# Substitutions in a minibinder against an actinomycete carrier protein

The starting design is a helical minibinder of 94 residues, modelled against a carrier domain-containing protein from Actinomycetes.

Target sequence: MSGPRDDATPPPEPGVAVTEACVRREDLLDTEYEPPDSELEARIAGVEAAVLGIDRVSRTDSFFELGGTSLHAVRICARIERTLGYRALPMWLIECDVLQAFAARIASEGMGVDG

Starting design: SLLDFIRELGKNPKLMYEIFKKMSSEEIERSMKMVLEILESLEEDDPDVTTVGAFLAMLLLVYLKENPEKKKSEIVQRSIKEVKKVIKEIERNQ

Predicted structure:
Amino acid sequence: MSGPRDDATPPPEPGVAVTEACVRREDLLDTEYEPPDSELEARIAGVEAAVLGIDRVSRTDSFFELGGTSLHAVRICARIERTLGYRALPMWLIECDVLQAFAARIASEGMGVDG
Amino acid sequence: SLLDFIRELGKNPKLMYEIFKKMSSEEIERSMKMVLEILESLEEDDPDVTTVGAFLAMLLLVYLKENPEKKKSEIVQRSIKEVKKVIKEIERNQ
Repeated sequence: MSGPRDDATPPPEPGVAVTEACVRREDLLDTEYEPPDSELEARIAGVEAAVLGIDRVSRTDSFFELGGTSLHAVRICARIERTLGYRALPMWLIECDVLQAFAARIASEGMGVDG
Repeated sequence: SLLDFIRELGKNPKLMYEIFKKMSSEEIERSMKMVLEILESLEEDDPDVTTVGAFLAMLLLVYLKENPEKKKSEIVQRSIKEVKKVIKEIERNQ
């Protein structure tokens, strides 16, 4: 229970421990899941999922419809830069809110390349 | 209060960005100064540090997009410094 991933503090809904319990995407959205279509999309989807506290992000999902806040956007971009090495700006996520579009924006304007 | 406004607007980043895009450079700069004062007044362990810091980051990014020549100005350098501290705090909690 304790240790590397602490899921022992759930009822609190006070924050991070609750997000480790992950909300299912299908409880938030009615759309069909489409898996990421490239390594870059998959890595970005993983960062978004972890920060938003959901189990997975479809390549067609909007950051806004998943409940993304400005803090989420900053956190996602900071983690992308540090862990993936791509330049990522929060305004790109707001302008290109669908995962596929955000990944394409990073590929075209960031340091990373798709493939 | 201004802090309440920051908290509520942060929940709607699309609206926040639309508002910031309509503001003049002078209005954004004034807002950055006000938000910096709030951030500097918060205790280091205040849960609002990351929320206010993220709000400042968004103001800064919009300001620099419209005023890239002002990157070395005092207000921008102060804002960059504080945003970097907040990002480090966010990452430390990962």

Binder P13, K14 and Y17 cover a patch around target F64, M91 and I94, while binder G10 hydrogen-bonds to target S70. The binder's fourth helix lays A54, M58 and L61 along target L71, V74, P90 and I94, and pairs K65 with target E95. Its fifth helix and tail reach target R75, R79 and R82.

All structures and outcomes here are computed, and none comes from an experiment. Each mutant is made from, and compared with, the best design so far, called the working design.

## E89→Y

Q: Is E89→Y likely to strengthen binding?

A: No, it probably weakens it greatly. Neither side chain at this fifth-helix position holds a contact with the target. Binder M58 loses target P90, but the contacts leave that distant effect unexplained.

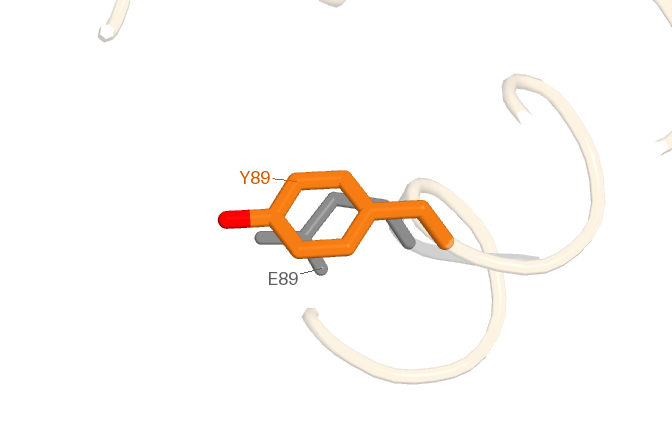
Binder E89→Y with no target residue in range; close-ups show old side chains gray, new ones orange and target residues blue. Here and below, any dashes link polar atoms that lie close in one sampled model; the discussion ignores those that don't recur across predictions.

## L61→A

Q: Does L61→A favour or disfavour binding?

A: It strongly disfavours predicted binding. Leucine rests on target P90, whereas alanine meets target M91. Binder M58 also loses target P90, and binder Q94 stops packing on target R79. A methyl group is probably too small to fill leucine's place.

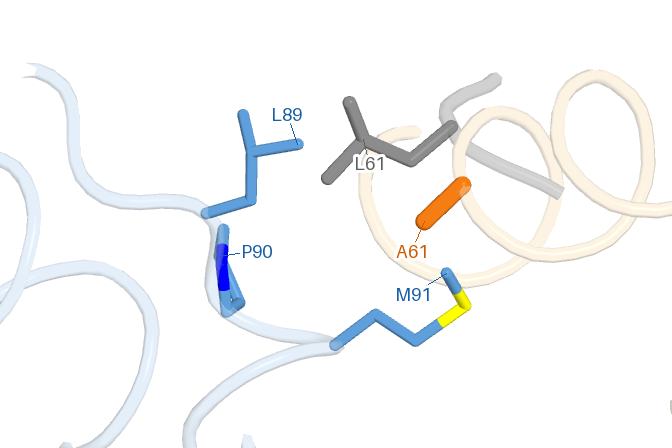
Binder L61→A beside target L89, P90 and M91.

## P13→Y, I87→S, I90→V

Q: After P13→Y, I87→S and I90→V, does the binder attach better?

A: No, it is predicted to attach far less well, with no reliable placement. Binder P13 nestles among target F64, G68, T69, S70 and I94, where tyrosine may not fit. The other substitutions trim fifth-helix side chains facing target L71, V74 and R75. Any of the three could be responsible.

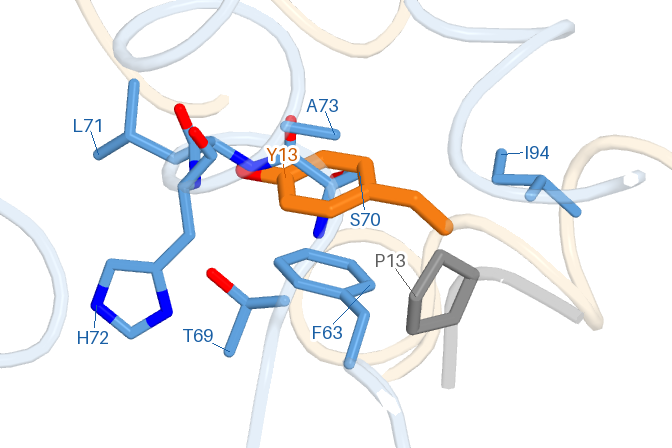
Binder P13→Y overlaid near target T69, S70 and I94.

## M34→E, T50→K, A57→G

Q: If M34→E, T50→K and A57→G were made, would binding suffer?

A: No, predicted binding would improve, and this mutant becomes the working design. Binder position 34 stays clear of the target, K50 only grazes target L71 where threonine packed against it, and G57 brushes target S70 where alanine brushed target V74.

The binder shifts, so target S70 exchanges its hydrogen bonds to binder G10 for bonds to the backbone at binder A54 and M58. Removing a methyl at 57 may let the fourth helix settle closer, though no substitution is tested alone.

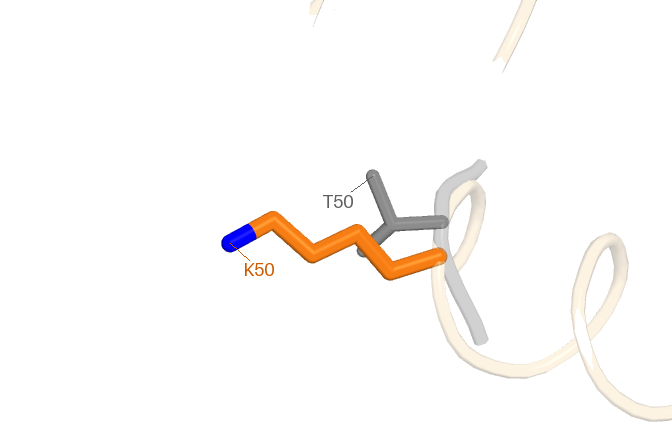
Binder T50→K on the new pose, with no target residue in range.

## K65→M, V83→S, E91→N

Q: Is combining K65→M, V83→S and E91→N likely to strengthen binding?

A: No, it probably weakens it severely. Methionine keeps lysine's packing on target M91 but cannot pair with target E95. Asparagine gives up the salt bridge that binder E91 now makes with target R75. The pose moves, and binder S83 meets target L71. Losing two charge pairs plausibly contributes.

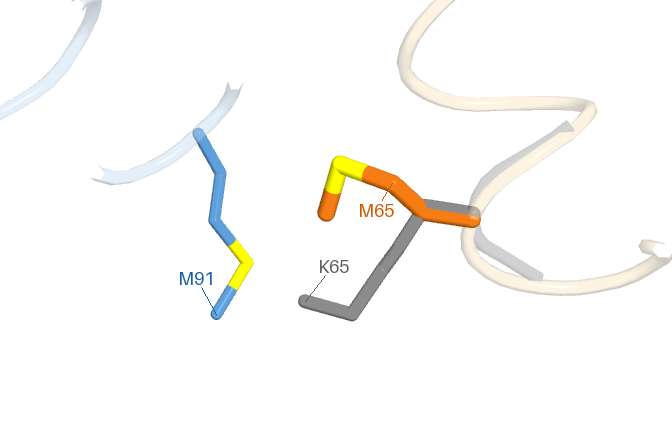
Binder K65→M on the new pose beside target M91.

## P13→I, K65→I, V83→A

Q: Do P13→I, K65→I and V83→A favour or disfavour binding?

A: They heavily disfavour predicted binding, leaving the binder's position uncertain. The mutant replaces the proline on target F64, removes the charge facing target E95 and shortens a side chain skimming target L71. Their effects cannot be separated here.

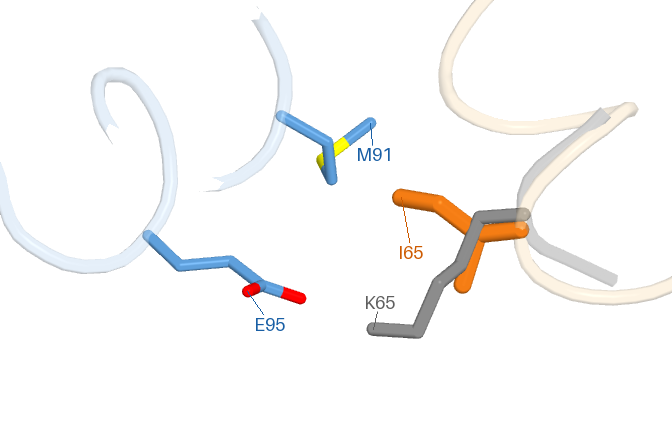
Binder K65→I overlaid near target M91 and E95.

## P13→V, Y17→L, E91→V

Q: Does the binder attach better with P13→V, Y17→L and E91→V?

A: No, attachment is predicted to be much poorer, and no dependable pose emerges. The proline on target F64, the aromatic ring on target M91 and I94, and the acid facing target R75 all disappear. Hydrophobicity alone seems a poor replacement for shape and charge.

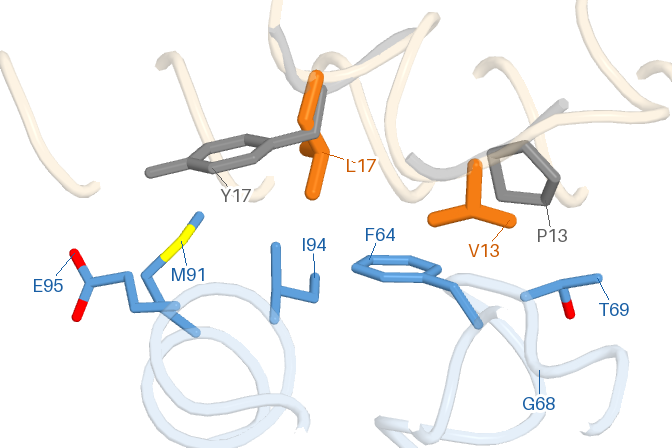
Binder P13→V and Y17→L overlaid near target F64, M91 and I94.

## L61→V, V86→A, E91→L

Q: Would binding suffer under L61→V, V86→A and E91→L?

A: Yes, predicted binding would suffer badly. The binder moves: V61 meets target F64 instead of P90, A86 loses a slight touch on target L71, and L91 lies on that leucine instead of pairing with target R75. As with alanine, a shorter residue at 61 may fail to anchor the helix.

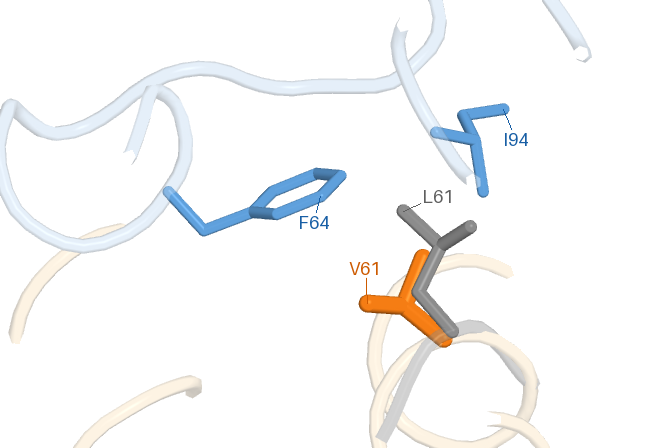
Binder L61→V on the new pose beside target F64 and I94.

## K14→E, Y17→R, Q94→E

Q: Are K14→E, Y17→R and Q94→E likely to strengthen binding?

A: No, they probably weaken it greatly, and the binder cannot be placed with confidence. Binder K14 lies on target F64, near target D97, which could repel a glutamate. Arginine puts charge where tyrosine covers hydrophobic target M91 and I94. Binder Q94, hydrogen-bonded to target R75, changes too, so the cause is unresolved.

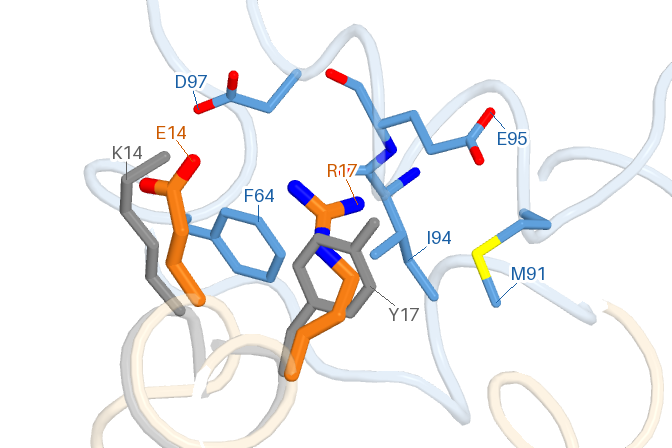
Binder K14→E and Y17→R overlaid near target F64, I94 and D97.

## P13→I

Q: Does P13→I alone favour or disfavour binding?

A: It sharply disfavours predicted binding. Yet isoleucine keeps target F64 and adds target T69 and S70, so more contact need not help. Proline's compact, rigid ring may set the turn into the binder's second helix.

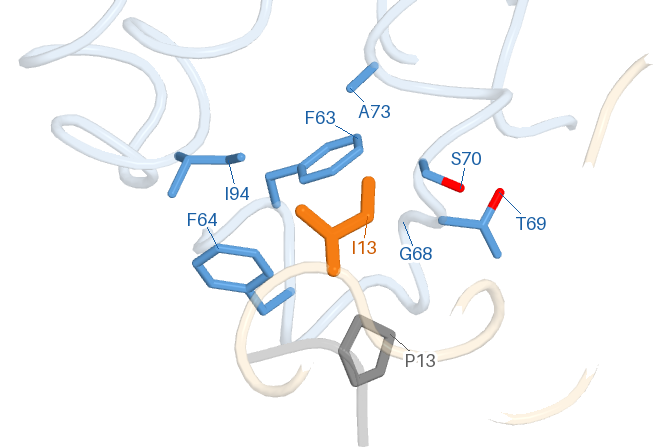
Binder P13→I beside target F64, T69 and S70.

## A54→Y

Q: After A54→Y, does the binder attach better?

A: No, it is expected to attach far less well, without a trustworthy pose. Alanine sits against target L71 while its backbone hydrogen-bonds to target S70. Such a close approach probably leaves no room for a ring.

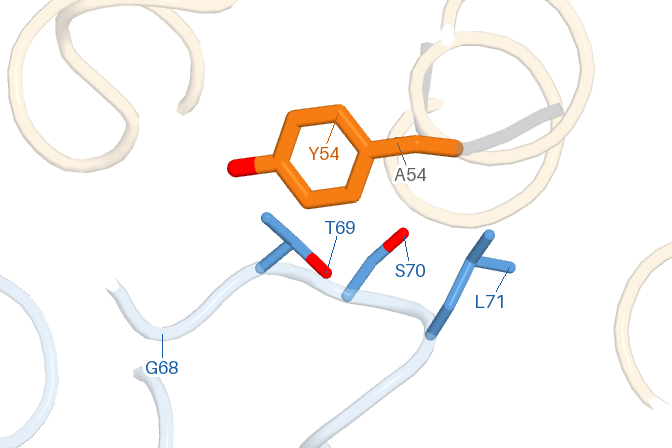
Binder A54→Y overlaid near target T69, S70 and L71.

## Y17→F, I90→V, E91→Q

Q: If Y17→F, I90→V and E91→Q were made, would binding suffer?

A: No, predicted binding would hold about steady, and the working design stays. Phenylalanine keeps target M91 and I94 and adds target E95, suggesting that the hydroxyl is dispensable. Binder V90 and Q91 only graze target R75, which loses its salt bridge and its hydrogen bond to binder Q94. Gains and losses may cancel.

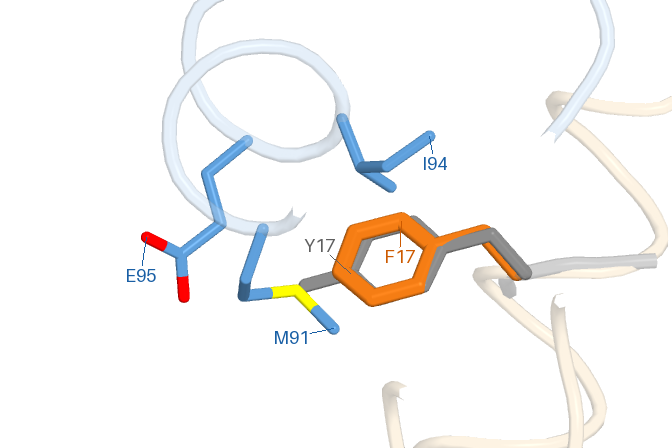
Binder Y17→F beside target M91, I94 and E95.

## E91→P

Q: Is E91→P likely to strengthen binding?

A: No, it probably weakens it. Target R75 again loses its bonds to binder positions 91 and 94, and now has the like-charged binder R92 nearby. Since the glutamine mutant tolerates those losses, proline's disturbance of the helix may be the added cost.

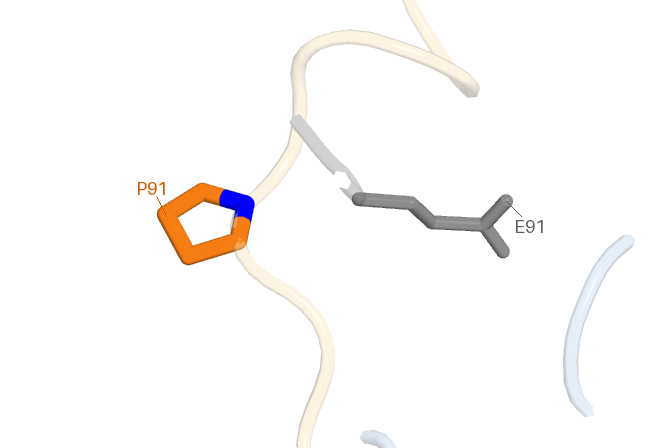
Binder E91→P on the new pose, with no target residue in range.

## K14→P, G53→F, E91→I

Q: Do K14→P, G53→F and E91→I favour or disfavour binding?

A: They strongly disfavour predicted binding, and the binder docks differently. Its P14 meets target G67 instead of F64, and its I91 grazes target V74 instead of pairing with R75. Phenylalanine presses on target S70 and L71, which glycine only brushes, and may wedge the fourth helix away.

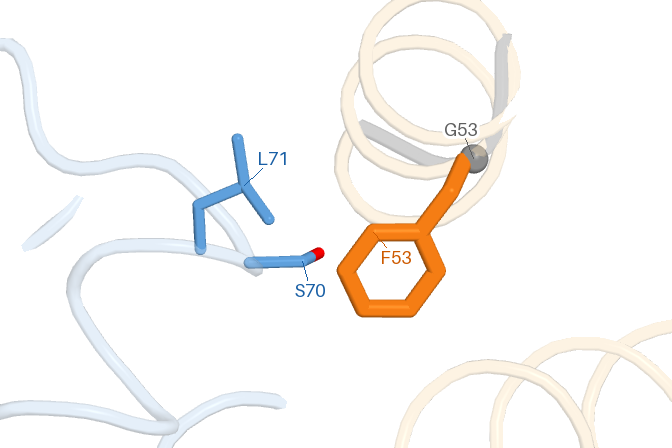
Binder G53→F on the new pose beside target S70 and L71.

## K14→M, Y17→K, I90→Y

Q: Does the binder attach better with K14→M, Y17→K and I90→Y?

A: No, its predicted attachment is far weaker, with no convincing placement. The residue on target F64 loses its charge, the ring on target M91 and I94 becomes a charged chain, and bulk is added near target R75. Losing the ring is one plausible cause.

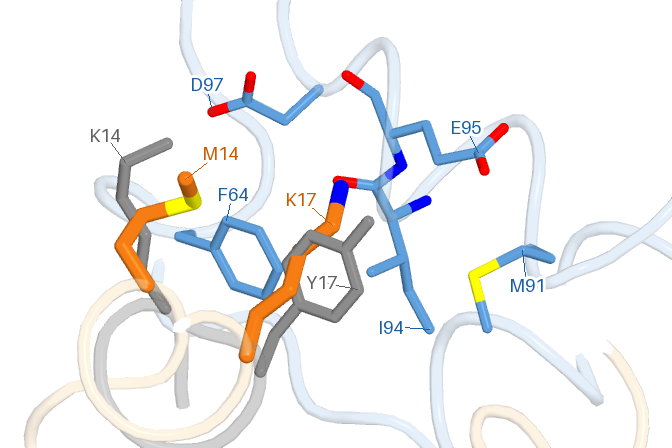
Binder K14→M and Y17→K overlaid near target F64, M91 and I94.

## A54→M

Q: Would binding suffer under A54→M?

A: Yes, predicted binding would suffer severely, and the pose becomes uncertain. Even flexible methionine fares like tyrosine beside target S70 and L71, which points to size as the problem.

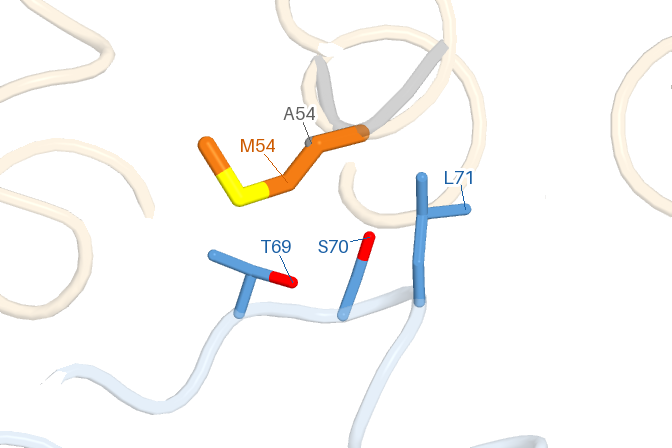
Binder A54→M overlaid near target T69, S70 and L71.

## I90→E

Q: Is I90→E likely to strengthen binding?

A: Yes, likely, and this mutant becomes the working design. Isoleucine only skims target L71 and R75, whereas glutamate forms a salt bridge with the arginine. Binder E91 now packs against that arginine too. A charge partner appears to suit this edge better than a loose hydrophobic contact.

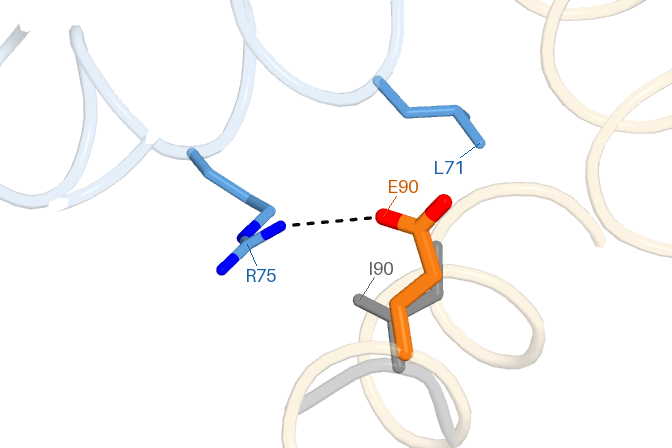
Binder I90→E beside target L71 and R75.

## K14→Y, Y17→F, L61→T

Q: Do K14→Y, Y17→F and L61→T favour or disfavour binding?

A: They greatly disfavour predicted binding, and no reliable pose remains. Tyrosine cannot keep the salt bridge binder K14 now makes with target D97, and threonine is shorter and more polar than the leucine on target P90. Phenylalanine at 17 is tolerated in an earlier mutant, so suspicion falls on the other two.

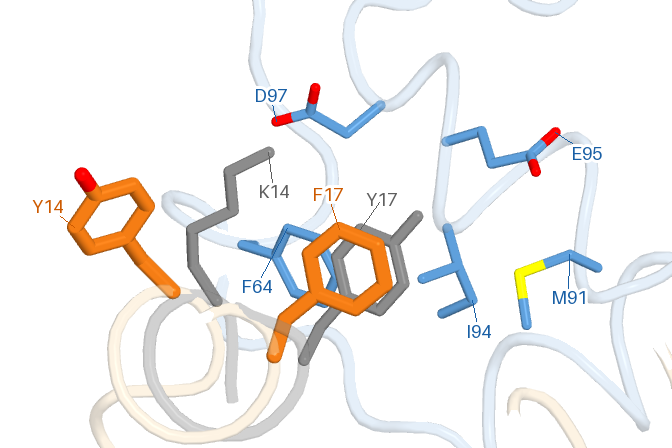
Binder K14→Y and Y17→F overlaid near target F64, I94 and D97.

## The resulting design

The best design carries M34→E, T50→K, A57→G and I90→E. It is predicted to bind far better than the start, with a confidently modelled interface.

Final sequence: SLLDFIRELGKNPKLMYEIFKKMSSEEIERSMKEVLEILESLEEDDPDVKTVGAFLGMLLLVYLKENPEKKKSEIVQRSIKEVKKVIKEEERNQ

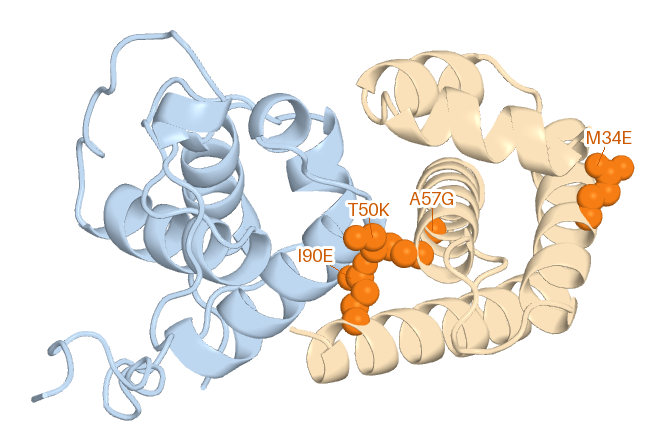
The final complex, with the target pale blue, the binder pale orange and substituted side chains as orange spheres.

## What this target wants

The predictions favour a closely fitted hydrophobic centre: binder P13 on target F64, an aromatic ring at binder 17 on target M91 and I94, and binder L61 on target P90. Binder M58, V62 and I87 add packing, though none is varied alone. Small residues at binder 54, and probably 53 and 57, appear to let the backbone reach target S70.

Around that centre, they favour complementary charges: binder K14 for target D97, binder K65 for target E95, and glutamates at binder 90 and 91 for target R75. The evidence is clearest at 90, while the lysines change only in combinations.

The models argue against bulk at binder 54, shorter side chains at 61, replacing proline 13, proline at 91 and, less certainly, charge at 17. Even a position away from the target can matter, as tyrosine at binder 89 shows.